The target is galectin-3-like isoform X2 from Percomorphaceae, or possibly one domain of it.

Target sequence: MTMAVLSSSTCGSHWFKVDFVKGSDVVFHFNPRFSEETIVRNSNVDGSWGPEEREGGFPFVQGQRFELKILVEEDSFKVAVDGTHLLEYEHRVGGLEEVTLLRVTGDVVLHSAAPSMI

Starting nanobody sequence: QVQLQESGGGLVQAGGSLRLSCAASGTISSFAVMGWYRQAPGKEREFVATISSGGYTNYADSVKGRFTISRDNAKNTVYLQMNSLKPEDTAVYYCAVSLGGFLVEGDASGYWGQGTQVTVSS

Here is the predicted structure of the unmutated complex.
């Protein structure tokens, strides 16, 4: 069971994303969008985006530091912000052991990242 | 704890080859991921290749088909075989290791080496 812990601050008013990457695919796209106050989750497989998942809260505050935990479980990703569970995302793509790269981009400052096994 | 030392950089003509090595001190578990990043002058550090303890690899599109990542568990060493080198490959190459299941692009929070210079001349 793998976990990523990110210590970050938002630094703009647009969006940021965290992507779990398998080759050229994105198995889990986690995309908070400030203008929509929505976290868009999706996967990109063979160059195509699937259906978006948008339900749930938006705990990110512009300019504030946060801790993002993403736990890779057998059936899903579980996401918590500042110690509070936020959402689950069921796996759409198998072969998660082939996911060796996590990409962070957008209006966010990454202070630290701590991938770990649990 | 993991300490990293890169070697194998140097000056090479375009079309040539180099093999980079990175020796890791300490215990490498079956969950460790090793990889290579590079940074050209005036550019951000970019992902080059990763390899998991199970042998699964990922490559940046710019190096696919030319570079090969491998590891030798007996020596706690990861390698980057660089073939068909281009001047655009000129950069400082950094070895990185994660004791978790993945490396993080866009952050320097993993264990990093000091880098080895690769210069590709035309």
């Amino acid at each position: 069971m793998t976990m990523a812990v990110l210590s970050s601050s938002t630094c703009g008013s647009h969006w940021f994303k965290v992507d779990f990457v398998k080759g050229s695919d994105v198995v889990f796209h986690f995309n908070p969008r400030f203008s929509e106050e929505t976290i868009v989750r999706n996967s990109n497989v063979d160059g195509s985006w699937g259906p978006e998942e948008r339900e749930g809260g938006f705990p990110f505050v512009q300019g504030q530091r946060f801790e993002l935990k993403i736990l890779v479980e057998e059936d899903s990703f579980k996401v918590a912000v500042d110690g509070t569970h936020l959402l689950e995302y069921e796996h759409r793509v198998g072969g998660l052991e082939e996911v060796t790269l996590l990409r962070v981009t957008g209006d966010v400052v990454l202070h630290s990242a701590a991938p770990s096994m649990i | 704890q993991v300490q990293l030392q890169e070697s194998g950089g140097g000056l090479v003509q375009a079309g040539g080859s180099l093999r980079l090595s990175c020796a890791a001190s300490g215990t490498i578990s079956s969950f460790a991921v090793m990889g290579w990043y590079r940074q050209a002058p005036g550019k951000e550090r970019e992902f080059v290749a990763t390899i998991s303890s199970g042998g699964y690899t990922n490559y940046a599109d710019s190096v696919k088909g030319r570079f090969t990542i491998s590891r030798d568990n007996a020596k706690n060493t990861v390698y980057l075989q660089m073939n068909s080198l281009k001047p655009e490959d000129t950069a400082v190459y950094y070895c990185a290791v994660s004791l978790g299941g993945f490396l993080v692009e866009g952050d320097a929070s993993g264990y990093w080496g000091q880098g080895t210079q690769v210069t590709v001349s035309s």

All structures here are modelled, and every effect on binding is a computed judgement of the predicted interface rather than a measurement.

The first mutant, F102->Y in the binder's CDR3, is computed to be neutral. Binder F102 lies against target T2, A4, F20, T100, L102 and P115, a largely nonpolar patch. Tyrosine keeps most of these contacts, trades target A4 for V99 and adds a hydrogen bond to target T2. The site seems to have room for a hydroxyl without rewarding it, and the starting sequence remains the working design.

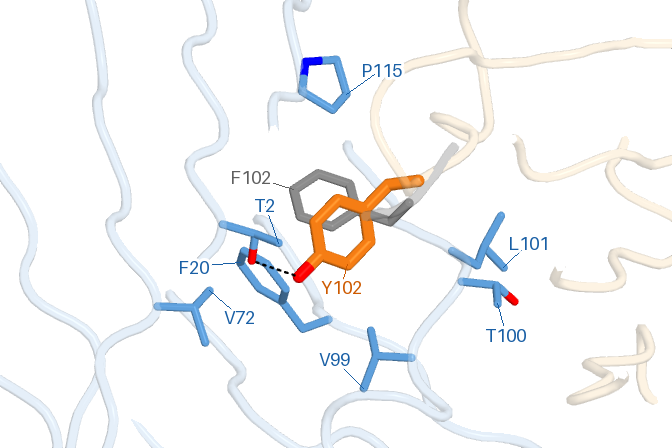
F102->Y is shown with the old side chain in gray, the new one in orange and target residues, including T2, F20, V99 and P115, in blue. The close-ups each come from a single predicted structure, whose polar contacts are dashed; the discussion ignores those that don't recur across predictions.

F31->L, in CDR1, is computed to be unfavorable and is not kept. The phenylalanine rests on target M117, whereas the leucine mutant cannot be placed reliably on the target. Aromatic rings pair well with methionine's sulfur and flexible chain, and a smaller, branched leucine may not reproduce that fit.

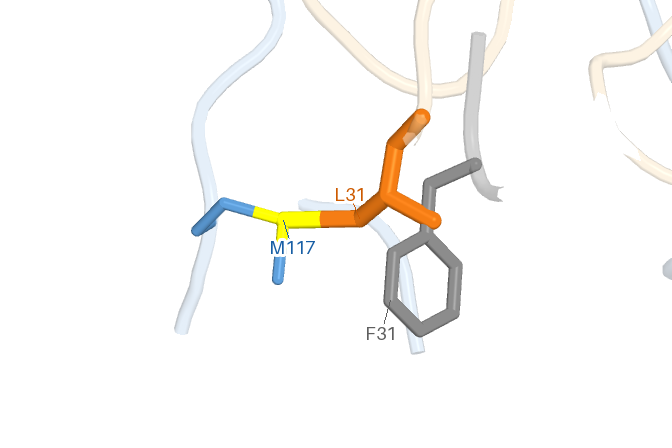
Binder substitution F31->L is shown beside target M117.

The pair S53->Y + G100->F is also computed to be unfavorable. In the working design, S53 in CDR2 makes no consistent contact, and G100 in CDR3 only grazes target P115, S116 and M117. The mutant has no dependable modelled position, so its contacts are unknown and the loss cannot be assigned to either substitution. Both are dropped.

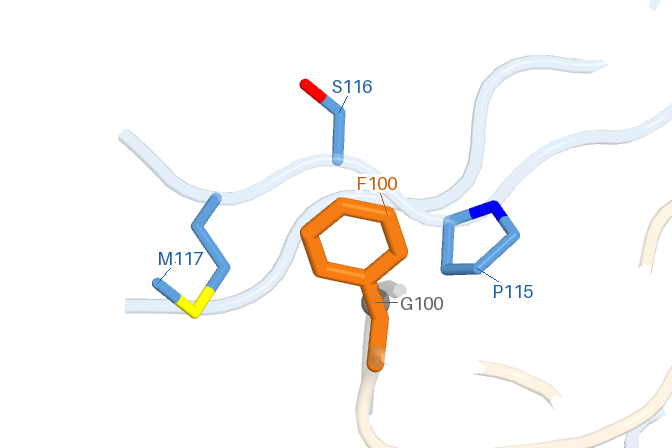
G100->F is shown with target P115, S116 and M117.

For S98->T in CDR3, the computed effect is strongly unfavorable. Binder S98 makes only glancing contact with target P115, yet adding a methyl group leaves no convincing model of the complex. So light a contact does not explain the size of the loss. One possibility is that a branched side chain at the base of CDR3 disturbs the loop's shape. Serine stays.

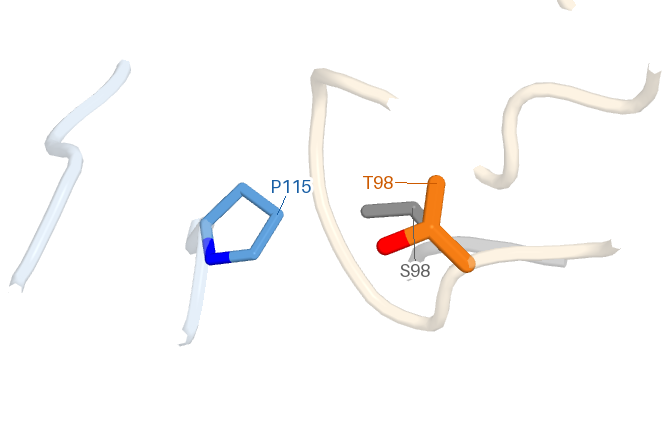
S98->T is shown near target P115.

N58->G, in CDR2, makes no appreciable computed difference. The asparagine hydrogen-bonds to target T100 and to the backbone of target G23 and E98, while glycine holds no lasting contact. These bonds apparently bring little net benefit, perhaps because the same groups can bond to water when the proteins are apart. The working design keeps N58.

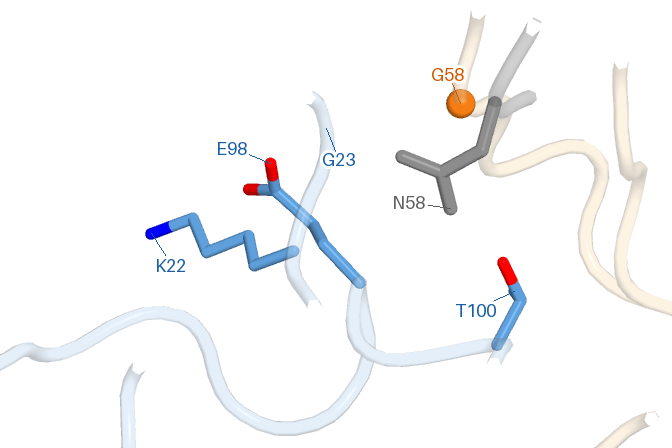
N58->G is shown with target K22, G23, E98 and T100.

S53->Y + G106->T is computed to be favorable, and this mutant becomes the working design. Binder position 53 has no consistent target contact as either serine or tyrosine. In CDR3, T106 skims target V104 and L110 just as the glycine does, and neighboring binder D107 loses its contact with target L110. The contacts do not account for the gain, and neither substitution can be credited alone.

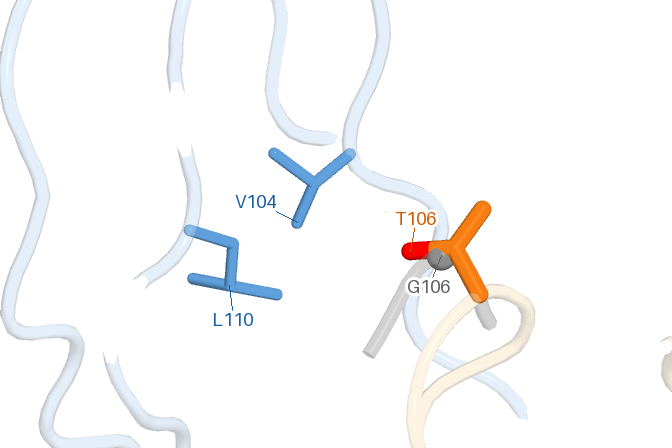
G106->T is shown alongside target V104 and L110.

F102->S is computed to be highly unfavorable and is discarded. It removes the ring that covers target F20, L102, P115 and their neighbors, and no reliable bound arrangement emerges. A small polar serine probably leaves this nonpolar patch unfilled, which suggests that hydrophobic bulk at binder position 102 anchors CDR3.

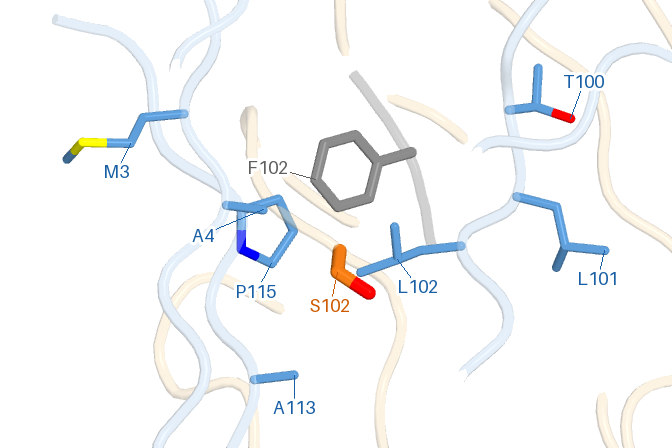
F102->S is laid onto the earlier design's pose, among target residues including A4, T100, L102 and P115.

Together, T50->I + G100->S are computed to be unfavorable by a wide margin. Binder T50, in CDR2, hydrogen-bonds to target T100, and binder G100 brushes target T2, P115, S116 and M117. Isoleucine cannot make that side-chain bond, and serine restricts the backbone more than glycine does. The mutant's placement is too uncertain to show whether either change matters in that way, and neither is carried forward.

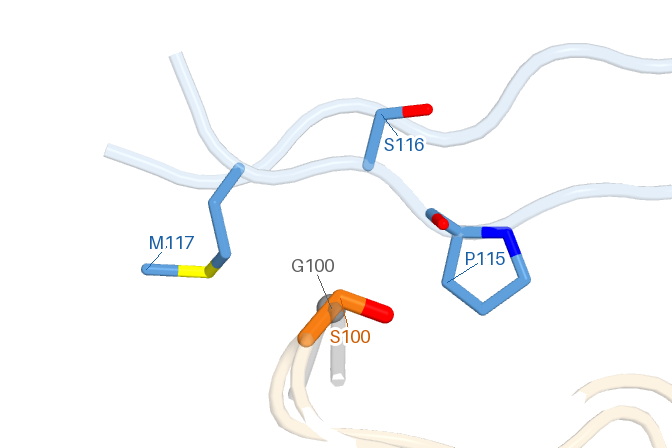
G100->S is shown with target P115, S116 and M117.

The CDR3 mutant G101->F is computed to be unfavorable. The glycine sits lightly against target V99 and T100, while the new ring reaches target T2 and M117, and binder F102 loses its own contact with T2. The added ring may compete with its neighbor for space, or the loop may need glycine's flexibility here. G101 is retained.

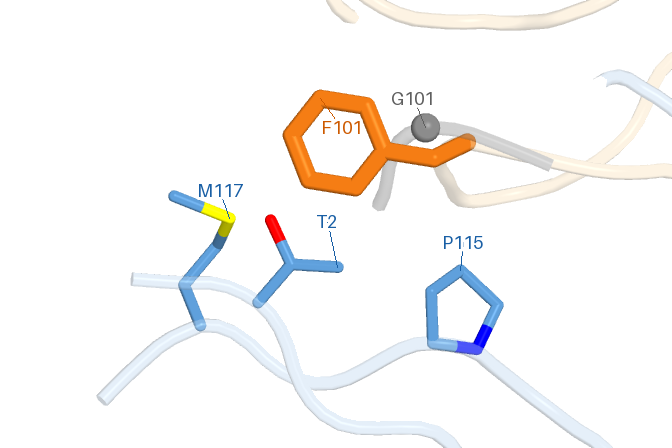
G101->F is shown with target T2, P115 and M117.

With F31->M + E105->W, the computed result is strongly unfavorable. Binder F31 normally meets target M117. Binder E105, in CDR3, lies along target L101 and R103, forms a salt bridge with R103 and pairs its backbone with that of target L102. The mutant gives up both the ring at 31 and the charge at 105, and yields no trustworthy complex. This pair cannot separate the two effects, and it is set aside.

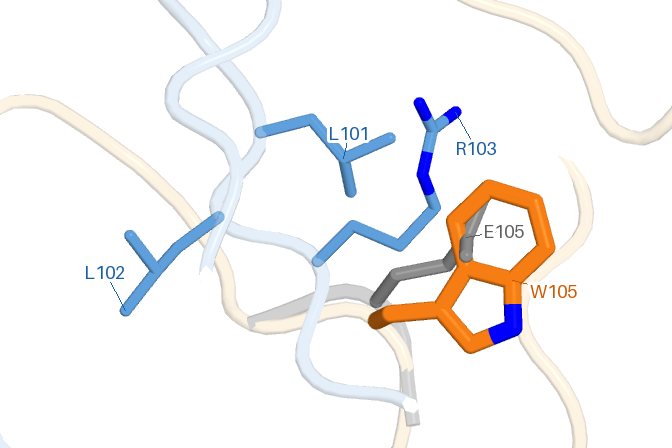
E105->W is shown with target L101, L102 and R103.

L103->M, in CDR3, is computed to be neutral. Leucine and methionine make the same main-chain hydrogen bonds to target T100 and L102, which lie in a strand. Because this binder position engages the target through its backbone, exchanging similar side chains plausibly matters little. The working design keeps leucine.

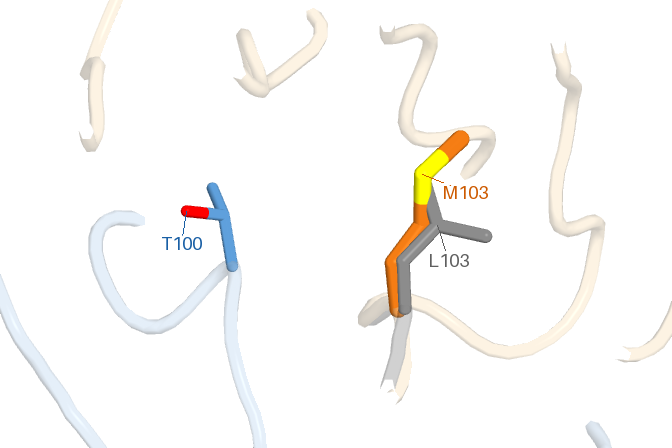
L103->M is shown next to target T100.

The CDR2 pair S52->A + N58->D is computed to be very unfavorable and is not adopted. Binder S52 has marginal contact with target E97 and T100, and binder N58 hydrogen-bonds to target T100 and the backbone of target G23. The mutant has no well-defined bound position. Since glycine is tolerated at 58, lost asparagine bonds are an unlikely explanation by themselves. A new negative charge near target E97 and E98 could be repelled, though removing the hydroxyl at 52 may also contribute.

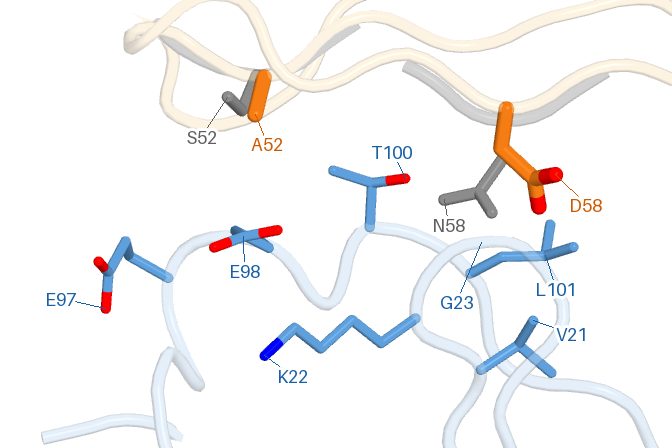
S52->A + N58->D is laid onto the earlier design's pose, with target residues including G23, E97, E98 and T100.

T50->P is computed to be favorable and joins S53->Y + G106->T in the working design. Threonine's hydrogen bond to target T100 gives way to packing of the proline ring against the same residue, and binder V104 gains contact with target P115. A compact nonpolar ring may suit the methyl-bearing side chain of target T100, and proline may also stiffen the start of CDR2. The hydrogen bond itself appears dispensable.

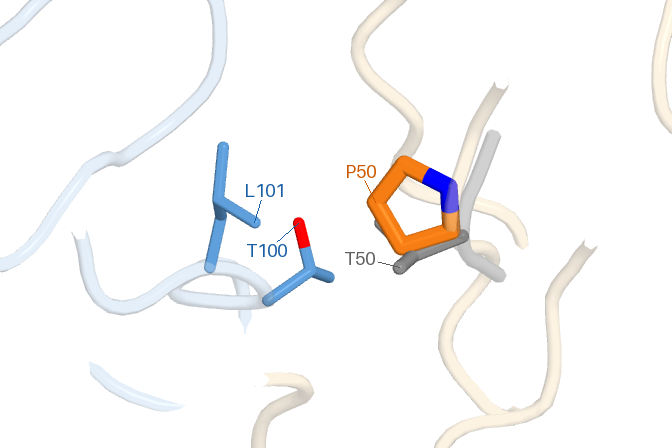
T50->P is shown with target T100 and L101.

On its own, G100->F is computed to be unfavorable. Where glycine only grazes the surface, phenylalanine presses against target P115, S116 and M117 and makes a backbone hydrogen bond to target T2. Binder Y56 also picks up target K22. However, binder F31 loses target M117, and binder V104 loses target P115. The ring seems to take over surface that other binder residues already use, so its new contacts come at a price. Glycine stays.

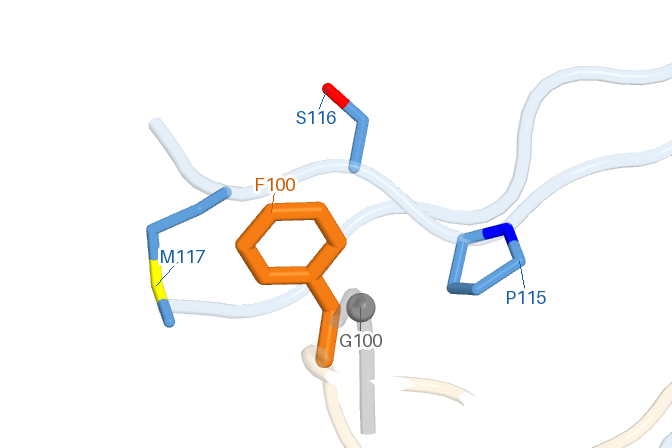
The single substitution G100->F is shown with target P115, S116 and M117.

E105->W, now without a change at 31, is computed to be severely unfavorable and is rejected. Glutamate's contacts with target L101, L102 and R103 give way to a complex that cannot be modelled with confidence. Tryptophan is thus enough to cause a large predicted loss in this working design. It cannot form the salt bridge to target R103, and its bulk may disrupt the adjacent backbone pairing.

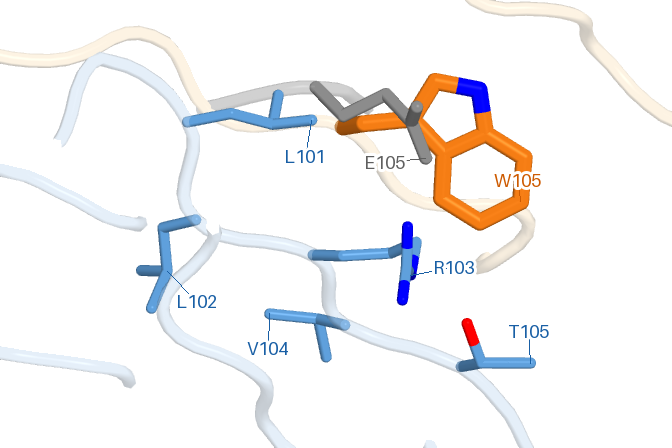
E105->W is shown along target L101, L102, R103, V104 and T105.

E105->Q is computed to be unfavorable as well, though less so than tryptophan. Glutamine has nearly the shape of glutamate and preserves both the packing against target L101 and R103 and the backbone bond to target L102. Only the salt bridge to target R103 disappears, which points to the negative charge as a contributor in its own right. The working design keeps E105.

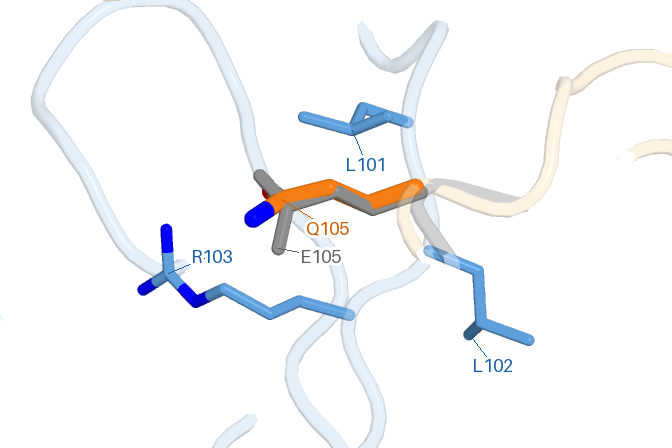
E105->Q is shown with target L101, L102 and R103.

The computed effect of S98->R + F102->H is strongly unfavorable. Binder S98 lies at the fringe of target P115 and binder F102 covers the patch around target F20 and L102, but the mutant finds no credible placement. Arginine adds bulk where even threonine is poorly tolerated, and histidine brings polarity to a nonpolar site. Either could be responsible, and neither is kept.

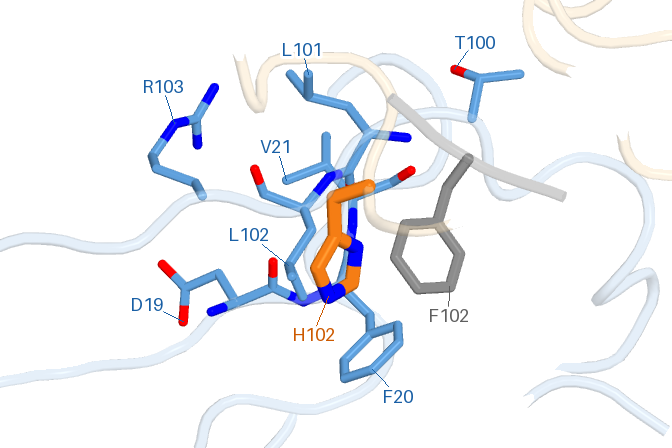
F102->H is laid onto the earlier design's pose, with target residues including F20, T100, L101 and L102.

T57->I, in CDR2, is computed to be unfavorable, so threonine remains. Both residues make only faint contact with target G23, and the contacts offer no explanation for the difference.

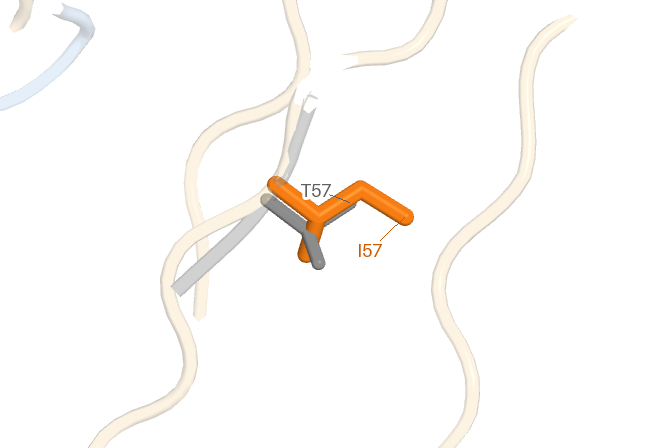
T57->I is shown with no target residue close enough to be drawn.

F102->I is computed to be favorable and enters the working design. Isoleucine keeps the contacts with target F20, T100, L102 and P115, gives up target T2 and A4, and adds target L101. Binder G100 also gains a backbone hydrogen bond to target T2. Taken with the neutral tyrosine and the highly unfavorable serine, this suggests that the site needs hydrophobic bulk but not an aromatic ring. The more compact isoleucine may let the loop settle more closely.

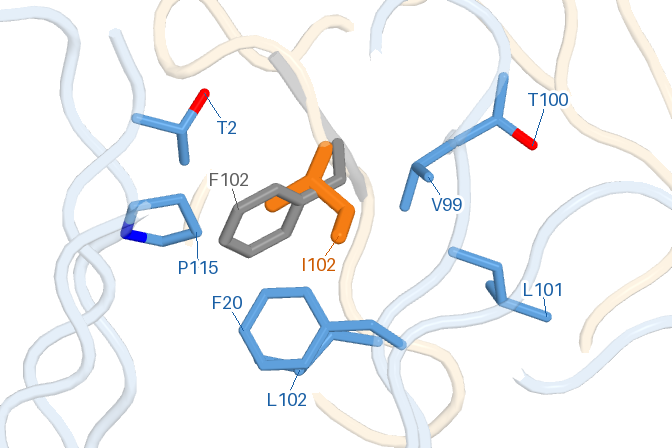
F102->I is shown among target residues including T2, F20, L101, L102 and P115.

The best design overall carries T50->P + S53->Y + F102->I + G106->T. It is computed to be far more favorable than the starting nanobody, and its interface is predicted with moderate confidence.

Final sequence: QVQLQESGGGLVQAGGSLRLSCAASGTISSFAVMGWYRQAPGKEREFVAPISYGGYTNYADSVKGRFTISRDNAKNTVYLQMNSLKPEDTAVYYCAVSLGGILVETDASGYWGQGTQVTVSS

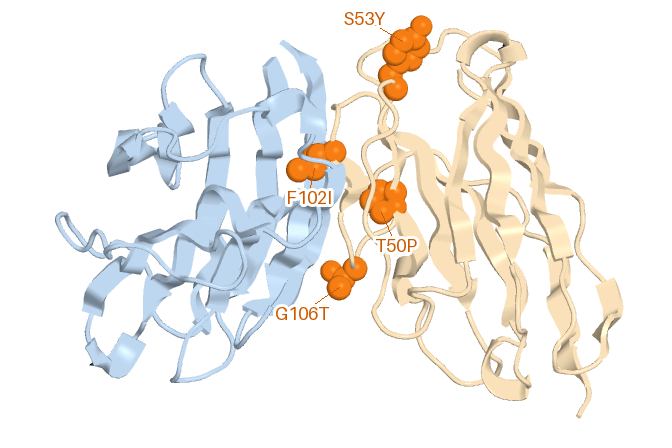
The whole final complex is shown with the target in pale blue, the binder in pale orange and the side chains that differ from the start as orange spheres.

Against this target, the predictions favor a CDR3 that runs alongside the strand holding target T100 to R103, with backbone hydrogen bonds from binder positions 103 and 105. Position 102 needs a substantial hydrophobic side chain for target F20, L102 and P115, and isoleucine is the best of those tried. Position 105 is best as glutamate, opposite target R103, while 103 accepts leucine or methionine. Binder V104 adds nonpolar contact with target L102, A113 and P115, and binder S109 bonds to the backbone of target A113, though neither position is varied here.

Around that core, the predictions favor phenylalanine over leucine at binder position 31, against target M117, and proline over threonine at 50, against target T100. Binder V33, F47 and Y56, also unvaried, meet target T100, L101 and E98 respectively. Binder Y53 and T106 are supported only as a pair, and the hydrogen bonds of binder N58 appear optional.

The predictions argue against a small polar residue at binder position 102, loss of the charge at 105, and phenylalanine in place of the glycines at 100 and 101, where new contacts displace existing ones. An acidic residue at 58 is suspect, although it appears only alongside another substitution. Binder S98 and T57 are best left alone, since modest changes there are computed to be unfavorable even though both scarcely reach the target.